Fitting a minibinder to a DUF7793 domain

An arginine stands out on this surface of the DUF7793 domain-containing protein, a long, positively charged side chain in a site rich in leucine, methionine and phenylalanine. That site was the target for a 64-residue, three-helix minibinder. All structures and binding outcomes here were computed predictions, and none was measured in an experiment.

Target: MIVPVVPTDREIIEGEIASYWMDDDGVLVSLSKSPKRTVENIRGNVELVKRITGNKRVPLLIYLSNSPVPDKETRKFSTTQLPVIYSAMAMVSQPGLATFIMNILFSLKPPPIPMKSFTDDKEAKEWLKQYL

Starting binder: NDDDEDFYFVLYFLDFFFDDDDDDLTEDELRDIVYEADPGNEFTPAEIDEFISKLFFALDELRR

Folding the sequences together gives this model.
């Protein structure tokens, strides 16, 4: 996995399903954790993000973690919350077919916010600047 | 972990693309699209086929 350098000069907010910090540009960074997602902990996470950002929709840079795939209700609920709290999402993943196919799928059926997968977190942050 | 952790990340977000309703791509449709989108042959046909078959097998498991 591509793993960020966690900053030491700011507060890191720990949640049940992710650690968060704001980068210097105003991008929310998420270091995802592995517990199984439920509607309850997704709801709690949405409230945490709103508290961090002051209810402003911000771009998200997420470093994904290998976690159990949630049930259909939880996945649907999660999807409905993305446009409430984020202006865009960049996902950091390993090079390969997954990244290639994910980006094809996003272009064919655009999600409710701009979403794109990257293998280089500098490139991801640059892309997110247009959604600040 | 296996050599394809990114595969599980694709599964997490599949609900944007495969909502078990009316406009889902079929396995063959996605395969054809991926073949056309890789004109430089960065991936072999076998790699593409294996990934897509594994993806749809996992998607079927999630729906059942």
């Amino acid at each position: 996995m591509i793993v960020p350098v966690v900053p030491t000069d700011r507060e890191i907010i720990e949640g049940e399903i992710a650690s968060y910090w704001m980068d210097d540009d105003g991008v929310l960074v998420s270091l995802s954790k592995s517990p199984k997602r439920t509607v309850e902990n997704i709801r709690g996470n949405v409230e945490l993000v709103k508290r961090i950002t002051g209810n402003k929709r911000v771009p998200l840079l997420i470093y994904l973690s290998n976690s159990p795939v949630p049930d259909k209700e939880t996945r649907k609920f999660s999807t409905t919350q993305l446009p409430v709290i984020y202006s865009a999402m960049a996902m950091v993943s390993q090079p390969g077919l997954a990244t290639f196919i994910m980006n094809i799928l996003f272009s064919l059926k655009p999600p409710p916010i701009p979403m794109k997968s990257f293998t280089d977190d500098k490139e991801a942050k640059e892309w997110l600047k247009q959604y600040l | 972990n296996d050599d394809d952790e990114d595969f599980y990340f694709v599964l997490y977000f599949l609900d944007f693309f495969f909502d078990d309703d009316d406009d889902d791509l079929t396995e063959d449709e996605l395969r054809d699209i991926v073949y056309e989108a890789d004109p430089g042959n960065e991936f072999t046909p076998a790699e593409i086929d294996e990934f897509i078959s594994k993806l749809f097998f996992a998607l079927d498991e999630l729906r059942r």

In the starting model, the binder's first helix laid hydrophobic side chains across the target, and its Asp15 paired with that arginine, Arg75. The other two helices mostly covered the target from Gly96 to Leu108. Each candidate was made from the running best.

According to the structural model, F16L with F18M left binding about the same, so neither was kept. In the first helix, Leu16 lay against target Arg75 and Thr79 instead of Pro111 and Pro112. In the following loop, Met18 lost an already faint contact with target Leu105. The gains and losses apparently balanced.

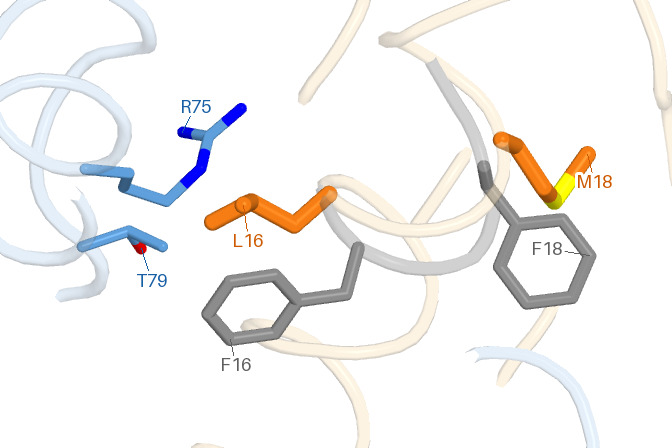
F16L and F18M near target Arg75 and Thr79, with the old binder laid onto the new pose, old side chains gray, new ones orange and target residues blue. In every panel, a dashed line is a polar contact in that particular model; the text follows the consensus of the predictions, so the two can differ.

The affinity of the F17L and F51Y candidate was estimated to be higher, making it the running best. Leu17 kept target Leu105 and Phe106, traded Met102 for Pro111, and made a backbone hydrogen bond to Lys109. Tyr51, in the third helix, kept its predecessor's partners. The smaller leucine may have seated better, though neither change was tested alone.

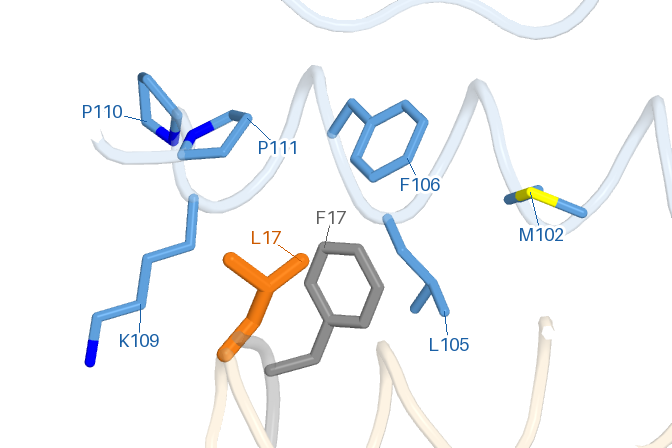
F17L among target Met102, Leu105, Phe106, Lys109 and Pro111.

Against the running best, L17F with A37L was predicted to give a poorer binder. Phe17 left target Leu105 and Phe106 for Thr79 and Pro112, while binder Phe13 lost target Met91 and Met102. The ring may have displaced the first helix, outweighing Leu37's firmer contact with target Ile104.

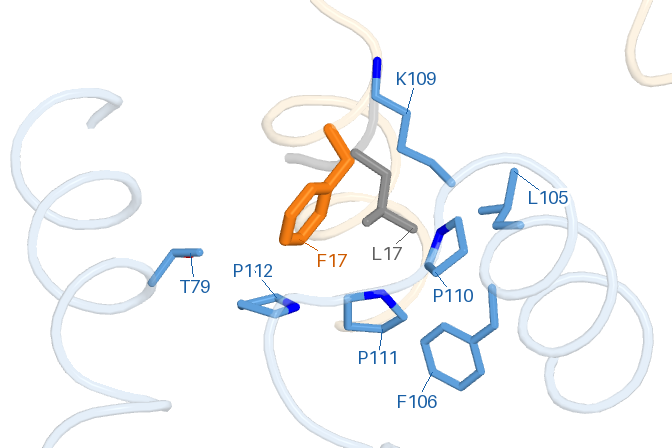
L17F with target Thr79, Leu105, Phe106, Lys109 and Pro112.

For D6N with D20P, the prediction left affinity about as it was, and the running best stood. Asn6 stayed against target Ala98 but lost Ser93 and a hydrogen bond to the Gln94 backbone, suggesting these were dispensable. Binder loop position 20 had no lasting target contact either way.

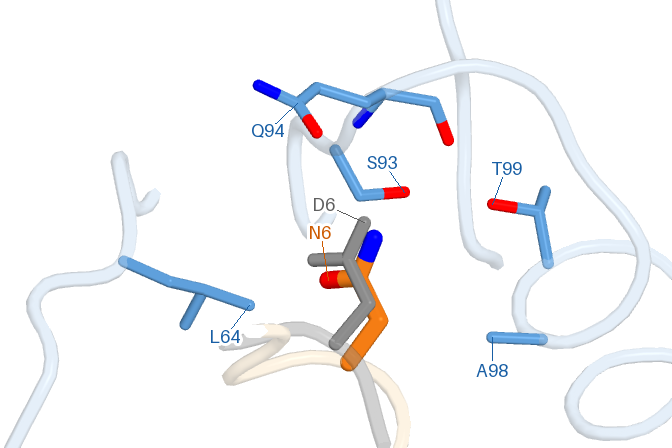
D6N beside target Ser93, Gln94 and Ala98.

Introducing Y8V, F9Y and Y51N was expected to lower binding sharply. Val8 and Tyr9 still reached target Val69 and Leu64, respectively. Small, polar Asn51 held target Leu97 but lost Ala98 and Ile101, which binder Val10 also lost. Uncovering that hydrophobic patch plausibly contributed.

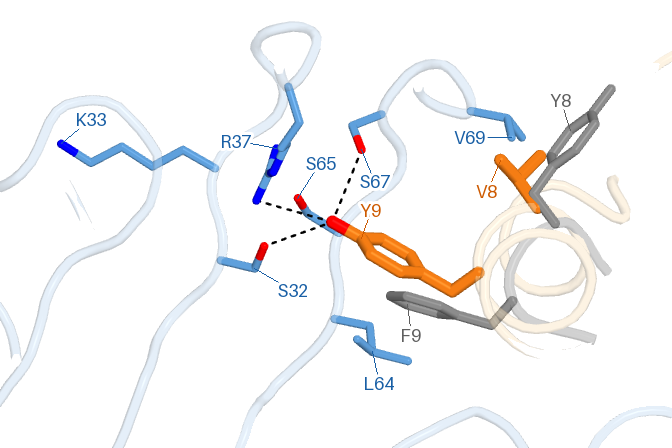
F9Y and Y8V near target Leu64, Ser65 and Val69.

According to the model, F9D, L17F and L30Y greatly decreased binding. Asp9 put a charge against target Leu64 where a ring had been, probably a costly place to shed water. Phe17 kept leucine's partners, and Tyr30, in the second helix, moved from target Leu105 to Leu108.

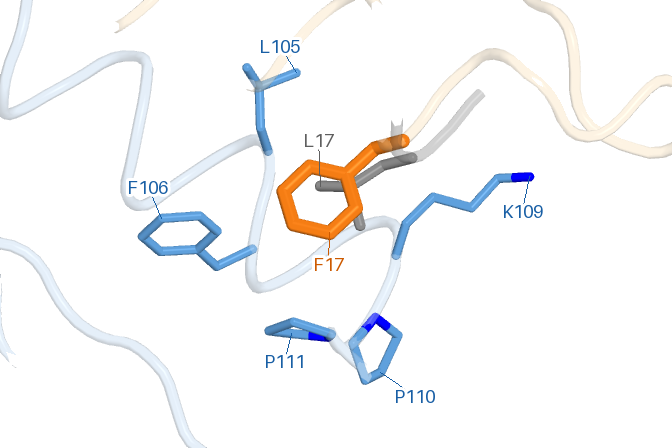
L17F alongside target Leu105, Phe106, Lys109 and Pro111.

The D6T and V10W candidate's estimated affinity was below that of the running best. Thr6 lost the hydrogen bond to target Gln94. Trp10 left target Ala98 and Ile101 and lay against Met91, Met102 and Phe106, while binder Phe13 lost both methionines. The bulky indole seemed to crowd out its neighbor.

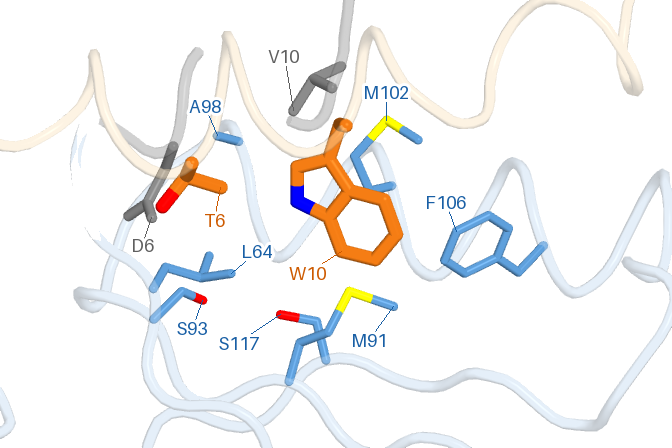
D6T and V10W with target Met91, Ser93, Ala98, Met102 and Phe106.

Compared with the running best, Y12Q, D15Q and A37I were predicted to make a far poorer binder. Gln12 lost tyrosine's contact with target Arg75, and neutral Gln15 touched the arginine without a salt bridge. Binder Asp19 took over that pairing, and Ile37 settled against target Phe100 and Ile104, but evidently neither compensated.

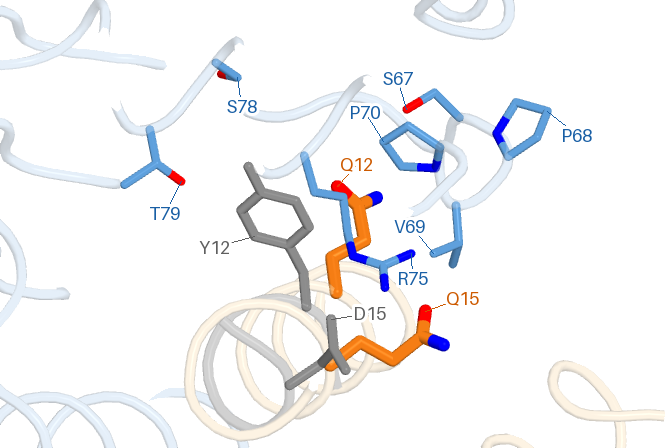
Y12Q and D15Q near target Ser67, Val69, Pro70 and Arg75.

With D6G and D21A, predicted affinity improved, giving a new running best. Gly6 gave up the hydrogen bond to target Gln94 and only grazed Ala98 and Met102, while loop position 21 remained without a steady partner. Elsewhere, binder Phe9 gained target Met102, and binder Tyr12 hydrogen-bonded to the backbone of target Arg75. Trimming side chains may have let the helix settle.

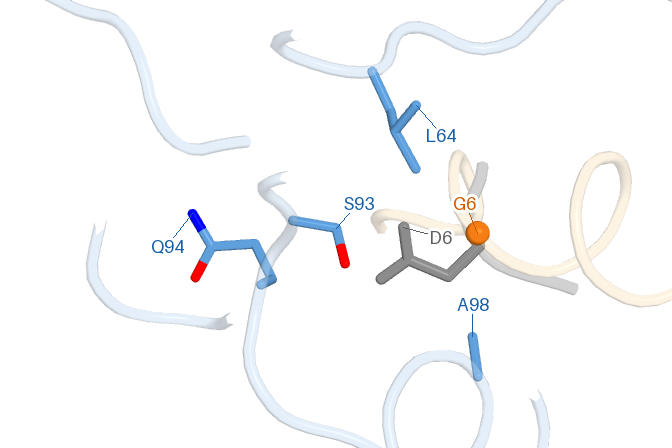
D6G beside target Leu64, Ser93, Gln94 and Ala98.

Introducing D4R, F9R and D23N was computed to lower binding. Arg4 found no steady partner, and Arg9 brought a charge to hydrophobic target Leu64 and Met102. In the loop, Asn23 lost aspartate's salt bridge to target Lys109. Either of those last two effects could have hurt.

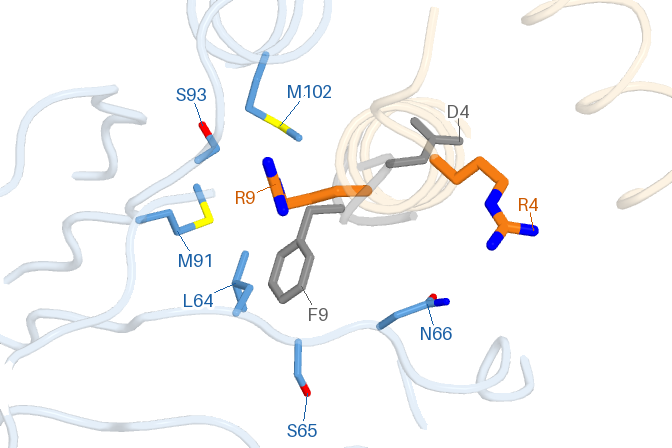
F9R and D4R near target Leu64, Asn66 and Met102.

In the structural model, L17F with L62A decreased binding. Phe17 slid from target Leu105 and Phe106 toward Pro111 and Pro112, and binder Phe13 again lost target Met91 and Met102. Near the end of the third helix, Ala62 seemed too short to cover target Val69 and Arg75 as leucine had.

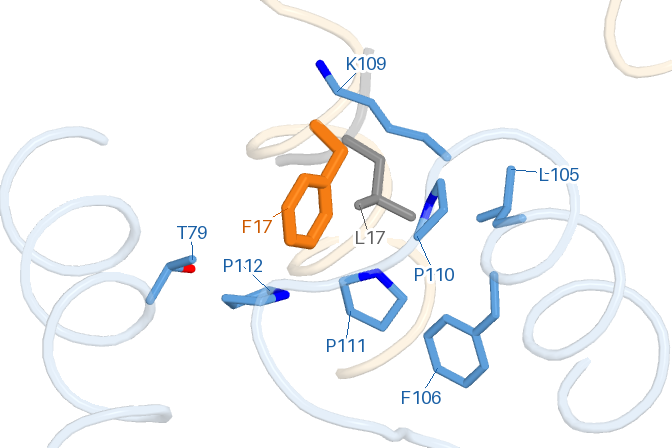
L17F with target Leu105, Phe106, Pro111 and Pro112.

The affinity of the F16W, D19E and A37K candidate was estimated to exceed that of the running best, and all three were carried forward. Trp16 kept target Thr79 and Pro112 and added Leu82, Pro111 and Met115, suggesting room for a larger ring. Glu19, like the aspartate before it, had no steady contact, and Lys37 shifted from target Phe100 to Ile104.

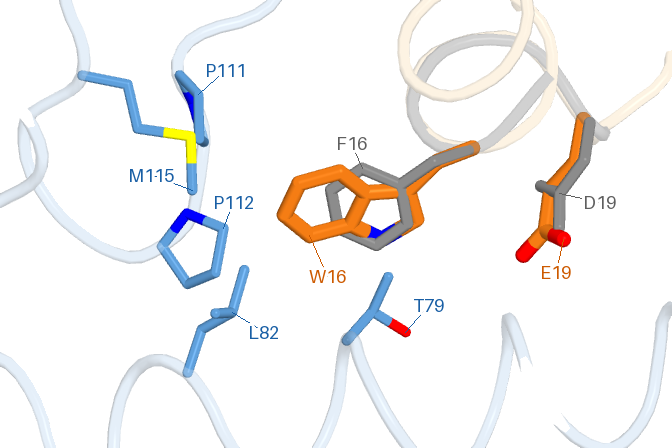
F16W and D19E with target Thr79, Leu82, Pro111, Pro112 and Met115.

Against this running best, G6Y with D15L was predicted to leave a poorer binder. Tyr6 reached target Leu64, Ser93 and Gln94, well beyond glycine's light touch. But Leu15 could not form the salt bridge to target Arg75, and binder Tyr12 lost target Ser78 and Thr79, which may have mattered more.

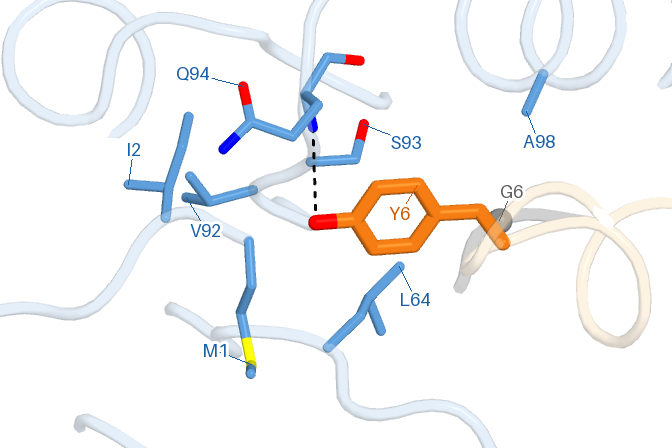
G6Y near target Leu64, Ser93 and Gln94.

As for E5Q with D15L, modelled affinity weakened. Gln5 kept a hydrogen bond to the target's Gln94 backbone and added one to Leu64, but left Ser65 and Asn66. Leu15 again gave up the salt bridge to target Arg75, and binder Glu19 stepped in, perhaps an imperfect substitute.

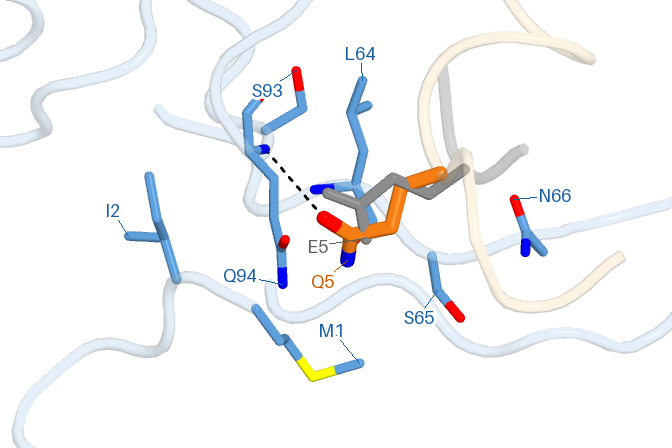
E5Q beside target Leu64, Ser65, Asn66 and Gln94.

Introducing F13V and D20Q was expected to lower binding substantially. Phe13 had spanned target Met91, Met102, Phe106 and Met115, whereas valine reached only Leu105 and Phe106. Binder Trp16 also lost target Leu82 and Met115. Since position 20 still had no steady partner, the missing ring was the likelier cause.

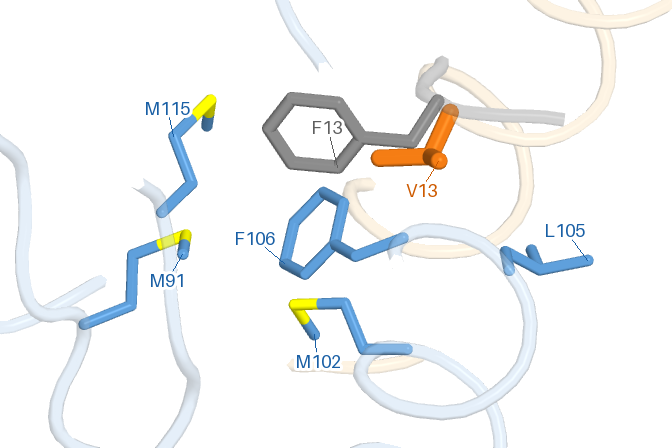
F13V among target Met91, Met102, Leu105, Phe106 and Met115.

According to the model, G6Y, D15L and D23V greatly decreased binding. Tyr6 made broad contact, including target Met91 and Ser117, but binder Phe13 lost Met91. Leu15 and Val23 touched target Arg75 and Lys109 without the former salt bridges. G6Y and D15L had done less harm without D23V, suggesting that Asp23 mattered, at least in this setting.

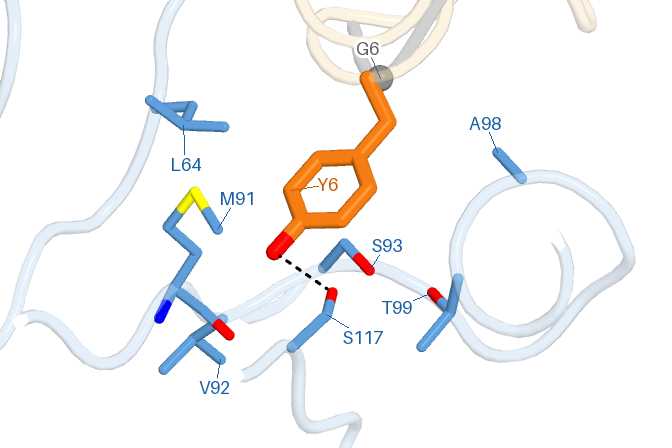
G6Y with target Leu64, Met91, Ser93, Ala98 and Ser117.

The best design overall carried D6G, F16W, F17L, D19E, D21A, A37K and F51Y. It was predicted to bind far better than the start, with a confidently modelled interface.

Final binder: NDDDEGFYFVLYFLDWLFEDADDDLTEDELRDIVYEKDPGNEFTPAEIDEYISKLFFALDELRR

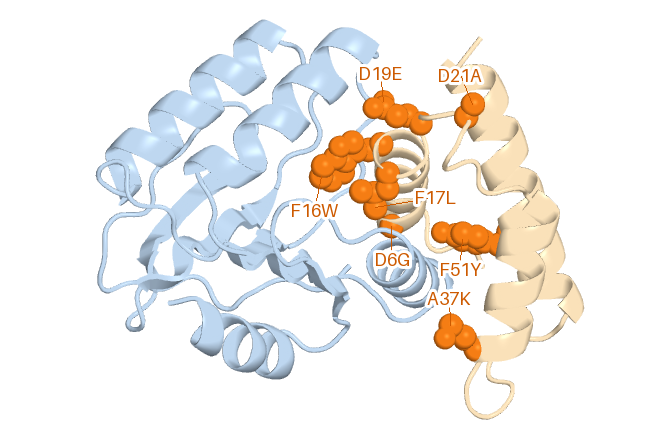
The final complex, with the target pale blue, the binder pale orange and side chains that differ from the start as orange spheres.

Because changes came in groups, the lessons for single positions remained inferences. The predictions favored a first helix that carried the interface with well-sized hydrophobic side chains: Phe9 against target Leu64, compact Val10 beside it, Phe13 among the target's methionines, broad Trp16 reaching target Leu82, and leucine rather than phenylalanine at 17. They also favored glycine at binder position 6, an aromatic ring at 51 over target Leu97, Ala98 and Ile101, and leucine at 62.

Around that core, they favored binder Tyr12 and Asp15 at target Arg75, and binder Asp23 at target Lys109. The things to avoid were neutralizing those two acids, putting a charge at binder position 9, adding bulk at 6 or 10, and removing the rings at 12, 13 or 51.